Q: A phenylalanine on one of the target's helices meets side chains from two helices of the binder. The target is a bacterial HTH merR-type domain-containing protein, with this sequence: MSEYKIKFKIGEFSRLNRVTVKTLRYYEEIGLLVPYETDEWTGYRYYSVEQFQQVNTIIYLKQLGFSLEEIRDLFATGRHTPSLAAIEAKIRQCEGEQKQLQRRYNELNSLAKSLQKEKKMEKVFIKSLPAIIVASHRRIINGYRELFDLCPKIIGPEMERLGCTCPEPGYCYTIEHNKEYNESNIDIEYCESVNEKREDSELIRFKEIPAVPIAVCIKHRGGYETFPQTFAQLFEFVEQNGYKIIDSPRFSYIDGIWNKESEEEWLSEIEIPVSID

The starting design is a 66-residue minibinder: NDDDDDEDEAVEEAFEILIEMFEKIGDEKVVRRLRKLRKKGSMNKASIDILMIPLVIRYWRKVRKN

The predicted pose of the binder on its target:
């Protein structure tokens, strides 16, 4: 009856599995991998052949993104393989991280390209904006995607029923009435220029927007992530020159995904109505 | 990084809606460019929300083009 069990001192186990002694002591401390035997007198730690499987499982699952706690819980059930559901959850997590990393990489590239271009500072310029009549619809929405239904299903049919005709070129814009940026519960007003004022309905209010003698304007080239920098430049000019802002900024989306192959070719214009005084 | 799986899902959902709507009106160039932009994976929520504004206007103008 002499059962012989092969045992490895912690240093031997460390070398054979390429795991530091410090790491093995930590695994013991947290209850993840406890030595098969500890000599009561010397305190020497011994690991068994079966624990090679366990440490290799720890290394493997850790590389796949499982936490040491998750691996400990798995071992507590007597299992060495995560459930399909747990694996699928890690796959989704990995896919999310991949997207975020790609986004950061692209943003850094865009910034680098901006710095490498001789920064052709867009010049602030002044123009007047004509008086317009708008058909307006205001409501609470829970995402900008709702605008795609709102225009063809509610606003368009109502404007048609009221006999509206639109100028060419037309002007469309939105106003967000919230005091702060919101991703949901957005109090939005969609405005579209029309040739003639009509009688208001339950869905449409008609407004006369007066001409703007002075709008402080700038071109914005590229994607929209850099709008804040363009805003800063424009507002800085407004402040330095003593203009009084009299209305919300207006946006003209001149070139974009509808007519250009790359974001670098996109072109927008931002217009701030101001007064002197 | 808020990372939020919610933000990534919102961006994906926005692309799905935009592609579907422009497919419905037969604008194959915009659909192709949207798919390319989606595949690039660089768009954050703020940027796609801004992109929706001119696309809503363009979509509506094409639908109304009669």
């Amino acid at each position: 009856m002499s059962e012989y069990k092969i045992k490895f001192k912690i240093g031997e186990f460390s070398r054979l599995n390429r795991v530091t002694v410090k790491t093995l002591r930590y695994y013991e401390e947290i209850g993840l991998l406890v030595p098969y035997e500890t000599d009561e007198w010397t305190g020497y730690r011994y690991y068994s052949v079966e624990q090679f499987q366990q440490v290799n499982t720890i290394i493997y699952l850790k590389q796949l993104g499982f936490s040491l706690e998750e691996i400990r819980d798995l071992f507590a059930t007597g299992r060495h393989t995560p459930s399909l559901a747990a694996i699928e959850a890690k796959i989704r997590q990995c896919e999310g991280e991949q997207k975020q990393l790609q986004r950061r990489y692209n943003e850094l590239n865009s910034l680098a390209k901006s710095l490498q271009k001789e920064k052709k500072m867009e010049k602030v310029f002044i123009k007047s904006l004509p008086a317009i009549i708008v058909a307006s619809h205001r409501r609470i929405i829970n995402g900008y995607r709702e605008l795609f239904d709102l225009c063809p299903k509610i606003i368009g049919p109502e404007m048609e029923r009221l006999g509206c005709t639109c100028p060419e070129p037309g002007y469309c814009y939105t106003i967000e009435h919230n005091k702060e940026y919101n991703e949901s519960n957005i109090d939005i007003e969609y405005c579209e220029s029309v040739n003639e004022k009509r009688e208001d309905s339950e869905l449409i209010r008609f407004k006369e927007i007066p001409a703007v003698p002075i709008a402080v304007c700038i071109k914005h080239r590229g994607g929209y992530e850099t709008f804040p920098q363009t805003f800063a430049q424009l507002f800085e000019f407004v402040e330095q020159n003593g203009y009084k802002i009299i209305d919300s900024p207006r946006f003209s989306y001149i070139d974009g995904i509808w007519n250009k192959e790359s974001e670098e070719e996109w072109l927008s214009e931002i217009e701030i109505p101001v007064s002197i005084d | 990084n808020d990372d939020d799986d919610d933000e990534d899902e919102a961006v994906e959902e926005a692309f799905e809606i935009l592609i579907e709507m422009f497919e419905k009106i037969g604008d194959e160039k915009v659909v192709r460019r949207l798919r390319k932009l989606r595949k690039k994976g660089s768009m954050n929520k703020a940027s796609i929300d801004i992109l929706m504004i001119p696309l809503v206007i363009r979509y509506w103008r094409k639908v109304r083009k009669n």

How does it sit on the target?

A: That phenylalanine is the target's F148, contacted by binder helices 1 and 3. Helix 3 also reaches the target's Y224, Y253 and W258, while helix 2 lies against the loop around I257. All structures and outcomes here come from a predictive model rather than measurement, and real binding may differ.

Q: What do the binder substitutions N1->L and K40->S do? N1 grazes the target's Q100, and K40, in helix 2, forms a salt bridge with E263 and a backbone hydrogen bond to N106.

A: Predicted affinity is essentially unchanged, so the starting design stays the baseline. Neither new residue keeps a lasting contact, which suggests that the lysine's interactions are dispensable here.

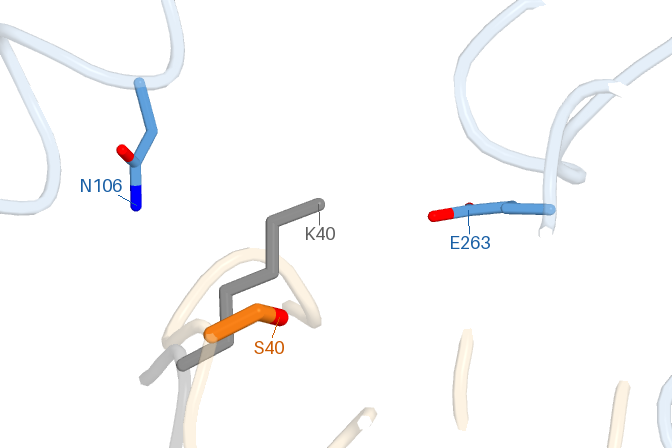
K40->S near the target's N106 and E263, with the old side chain gray, the new one orange and target residues blue. Each close-up shows one of several predicted models, with close polar atoms joined by dashes; the text goes by what most predictions agree on, which may be fewer bonds.

Q: What about S42->E with R64->Y? Loop residue S42 rests on the target's N106, and R64 in helix 3 pairs with E192.

A: This is computed to be unfavorable, and the baseline stands. E42 forms a salt bridge with the target's K113, while Y64 lies against G156 and E160, hydrogen-bonding to the latter's backbone. These may not make up for losing the E192 salt bridge and another between binder E12 and target K99.

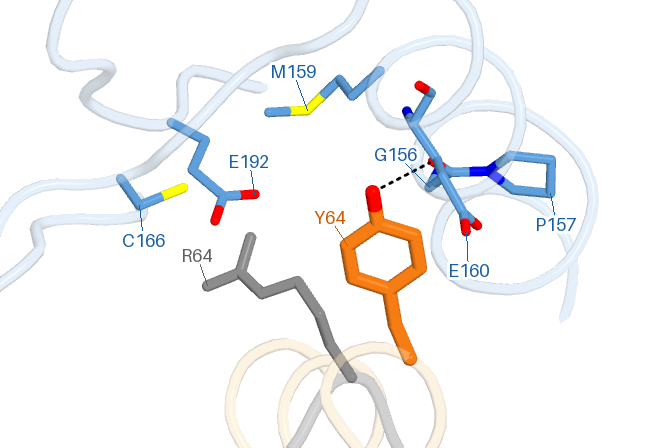
R64->Y with the target's G156, E160 and E192.

Q: I17 in helix 1 lies against the target's R145, and M52 in helix 3 touches Y144, R145 and F148. How do I17->V and M52->Q fare?

A: They are predicted to boost binding, and both enter the baseline. V17 still meets R145, while Q52 keeps only Y144. The contacts offer no clear explanation, and neither substitution can be credited alone.

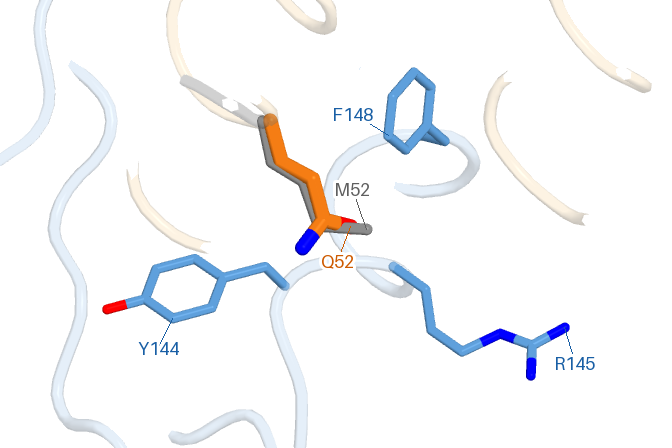
M52->Q beside the target's Y144, R145 and F148.

Q: And V17->S with L18->H, where these helix 1 neighbors contact the target's R145 and F148, respectively?

A: Predicted affinity falls sharply, so neither is kept. S17 hydrogen-bonds to R145, but H18 has no stable partner. Making both positions polar probably weakens the hydrophobic cover over this patch.

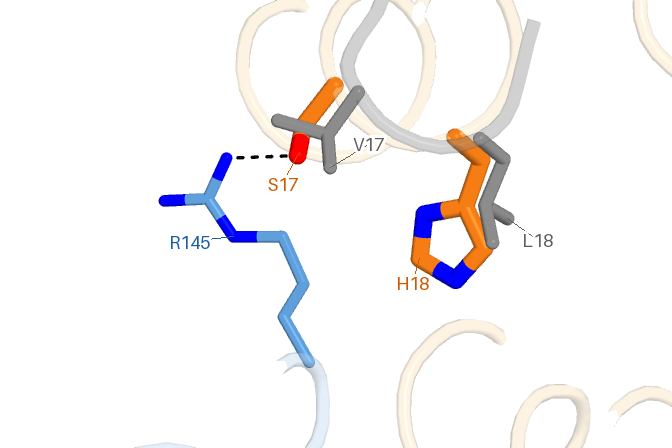
V17->S and L18->H near the target's R145, with the old binder overlaid on the new pose.

Q: L34 in helix 2 leans on the target's I257, and S42 on N106. What follows from L34->D and S42->I?

A: The pair is computed to be strongly unfavorable and is dropped. The binder cannot be placed reliably, so its new contacts are unknown. A carboxylate would be a poor partner for I257, though I42 may also contribute.

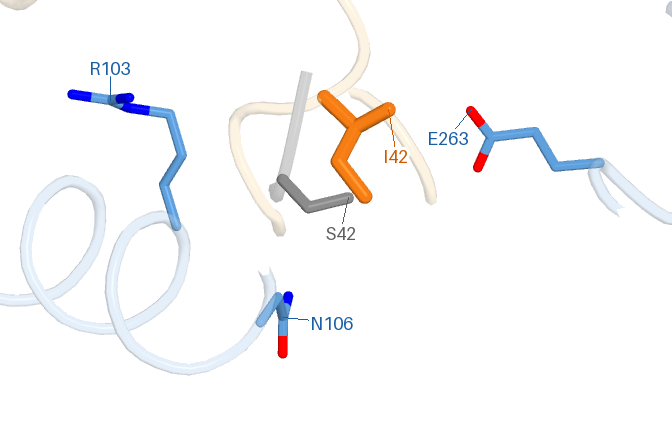
S42->I overlaid on the earlier pose, near the target's R103, N106 and E263.

Q: How about M21->R, P54->I and V56->A? M21 in helix 1 touches the target's F148. In helix 3, P54 meets Y253 and W258, and V56 meets L147 and F148.

A: Predicted affinity rises, and all three join the baseline. R21 stays on F148 and adds a salt bridge with D149. I54 extends its packing to Y224, and A56 keeps both partners. The new charge pair, fuller aromatic packing and removal of a proline from a helix could each help.

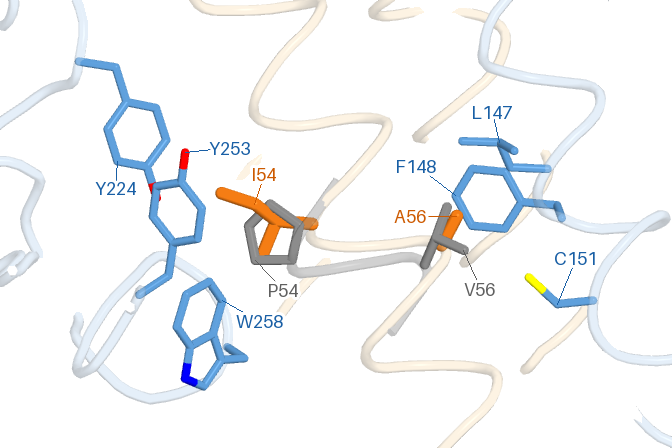
P54->I and V56->A among the target's L147, F148, Y224, Y253 and W258.

Q: In helix 3, D49 touches the target's Y144 and hydrogen-bonds to Y181, while W60 lies over C151, P152 and G156 and hydrogen-bonds to E192. What happens with D49->L and W60->F?

A: They are predicted to diminish binding greatly, leaving the baseline as it is. L49 turns to L147 and F148, and F60 shifts to G156 and E160. Both hydrogen bonds vanish, and binder Q52 loses Y144, so helix 3 seems less well anchored.

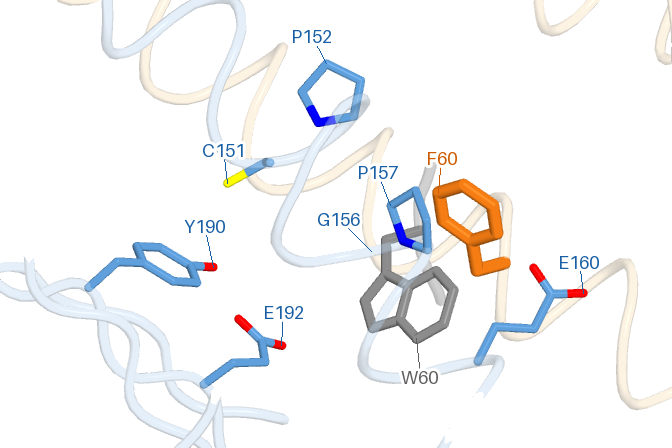
W60->F with the target's C151, P152, G156, E160 and E192.

Q: What of R33->Y, L37->V and K40->R in helix 2? R33 hydrogen-bonds to the target's backbone at I257, W258 and K260 and pairs with E261. L37 touches E263 and W266, and K40 engages N106 and E263.

A: Predicted affinity falls steeply, and none is adopted. No dependable binding arrangement emerges. R33 is a plausible cause, since tyrosine cannot reproduce its charge and multiple hydrogen bonds, but the three effects cannot be separated.

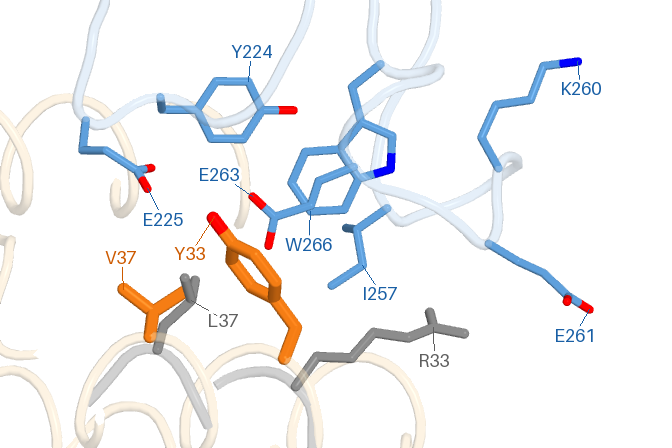
R33->Y and L37->V by the target's I257, K260, E261, E263 and W266.

Q: F22 in helix 1 contacts the target's F148, and W60 still meets C151, P152, G156 and E192. What do F22->D and W60->Y bring?

A: Computed binding is about level, and the baseline is retained. D22 makes no persistent contact. Y60 loses the E192 hydrogen bond but preserves the tryptophan's packing and adds Y190. Both F22's contact and that bond therefore look nonessential.

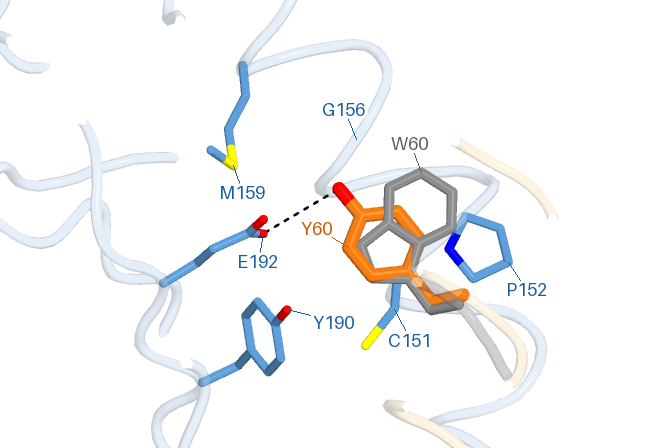
W60->Y against the target's C151, P152, G156 and Y190.

Q: And L18->Y with N44->Q? L18 sits on the target's F148, while loop residue N44 only brushes E225.

A: This design is predicted to diminish binding and is set aside. Q44 remains marginal. Y18 reaches both R145 and F148, but binder I53 loses L147, L55 loses I257 and R61 loses C172. The bulkier ring may nudge helix 3 out of position.

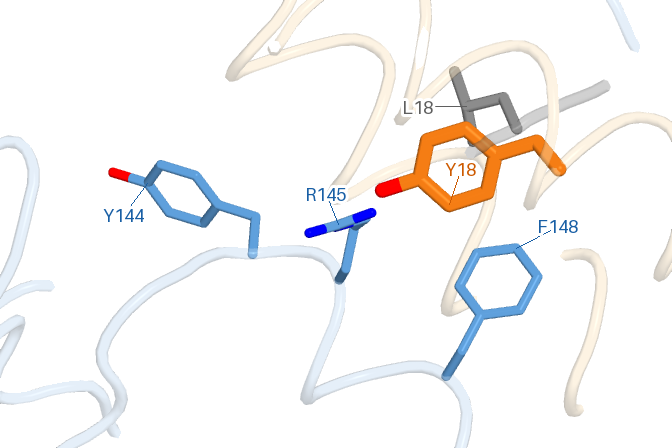
L18->Y beside the target's Y144, R145 and F148.

Q: In helix 3, L55 contacts the target's I257, and R61 contacts G170 and C172. How do L55->R and R61->Y compare?

A: They are computed to be highly unfavorable, so the baseline holds. R55 moves over to F148, Y61 merely skims E168, and binder R21 loses its salt bridge with D149. A charged residue at 55 likely suits I257 poorly and may disturb the packing around F148.

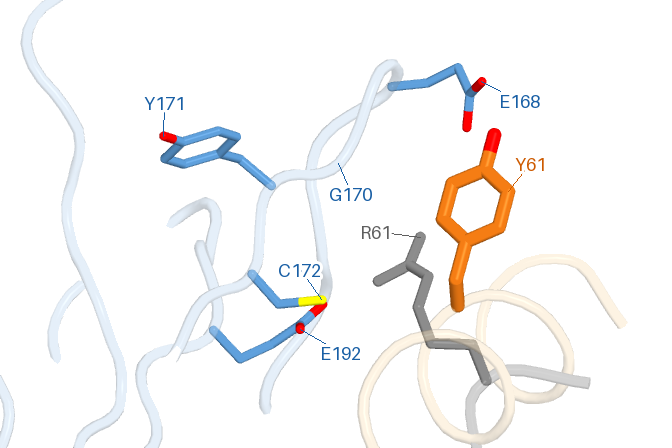
R61->Y near the target's E168, G170 and C172.

Q: What about L51->I and I54->D in the same helix? L51 touches the target's I257, and I54 lies among Y224, Y253 and W258.

A: Predicted affinity falls, and both are discarded. I51 meets Y224 and W266. D54 keeps Y253 and hydrogen-bonds to W258 but loses Y224. One hydrogen bond probably cannot repay the cost of placing a charge among aromatic rings.

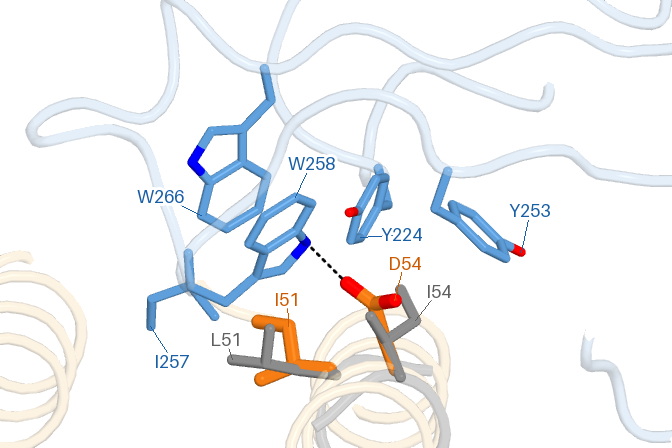
I54->D and L51->I with the target's Y224, Y253, I257, W258 and W266.

Q: Also in helix 3, I50 nestles against the target's Y224, F227 and Y253, and L55 against I257. What comes of I50->L and L55->M?

A: The pair is predicted to boost binding and is carried into the baseline. L50 keeps the same partners, while M55 spans I257 and W258. Binder V17 and Y59 also gain contact with F148, though F22 loses it. Flexible methionine may fit better while staying hydrophobic, and leucine favors a helix more than isoleucine does.

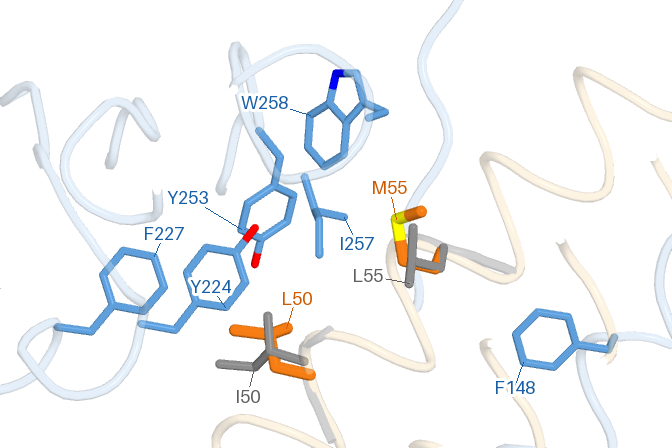
I50->L and L55->M among the target's Y224, F227, Y253, I257 and W258.

Q: What is the effect of R32->Y, G41->Q and D49->F? R32 in helix 2 pairs with the target's E261, loop residue G41 lightly touches R103 and N106, and D49 engages Y144 and Y181.

A: Predicted affinity falls markedly, and the baseline is unchanged. The placement is too uncertain to assign contacts. These side chains could not keep the E261 salt bridge or the Y181 hydrogen bond, and the loop may need glycine's flexibility, but no single cause is established.

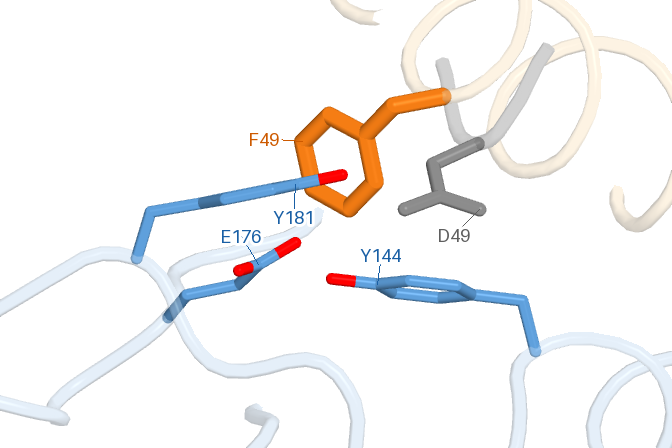
D49->F overlaid on the earlier pose, near the target's Y144, E176 and Y181.

Q: Which design is best overall?

A: The one carrying I17->V, M21->R, I50->L, M52->Q, P54->I, L55->M and V56->A. Its predicted affinity is far above the starting design's, and its interface is modelled with confidence: NDDDDDEDEAVEEAFEVLIERFEKIGDEKVVRRLRKLRKKGSMNKASIDLLQIIMAIRYWRKVRKN

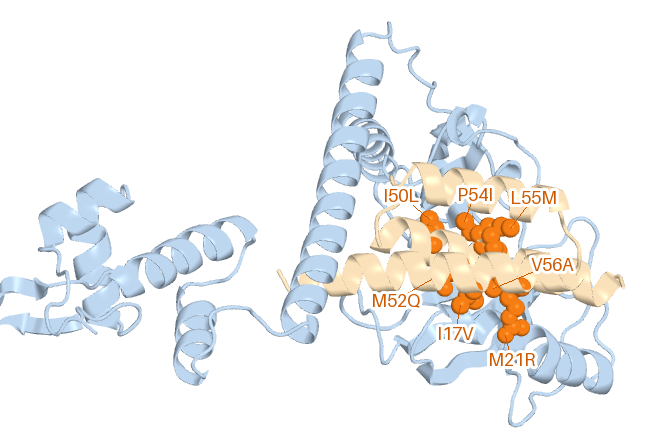
The final complex, with the target pale blue, the binder pale orange and side chains that differ from the start as orange spheres.

Q: What does this target want from a binder?

A: The predictions favor hydrophobic side chains on helix 3: L50 and I54 in the target's aromatic cluster around Y224 and Y253, and M55 across I257 and W258. Around the target's F148, they favor modest nonpolar residues at binder positions 17, 18 and 56, with R21 reaching D149. Binder position 60 accommodates tryptophan or tyrosine over C151 and P152.

Polar anchors also appear worth keeping: binder D49 to target Y181, R33 to the loop from I257 to E261, and perhaps R64 to E192. Binder K40 and F22 look replaceable. The predictions argue against charges at 34, 54 and 55, polar residues at both 17 and 18, a large ring at 18, and hydrophobic replacements for D49. Because every design combines substitutions, each of these preferences is an inference.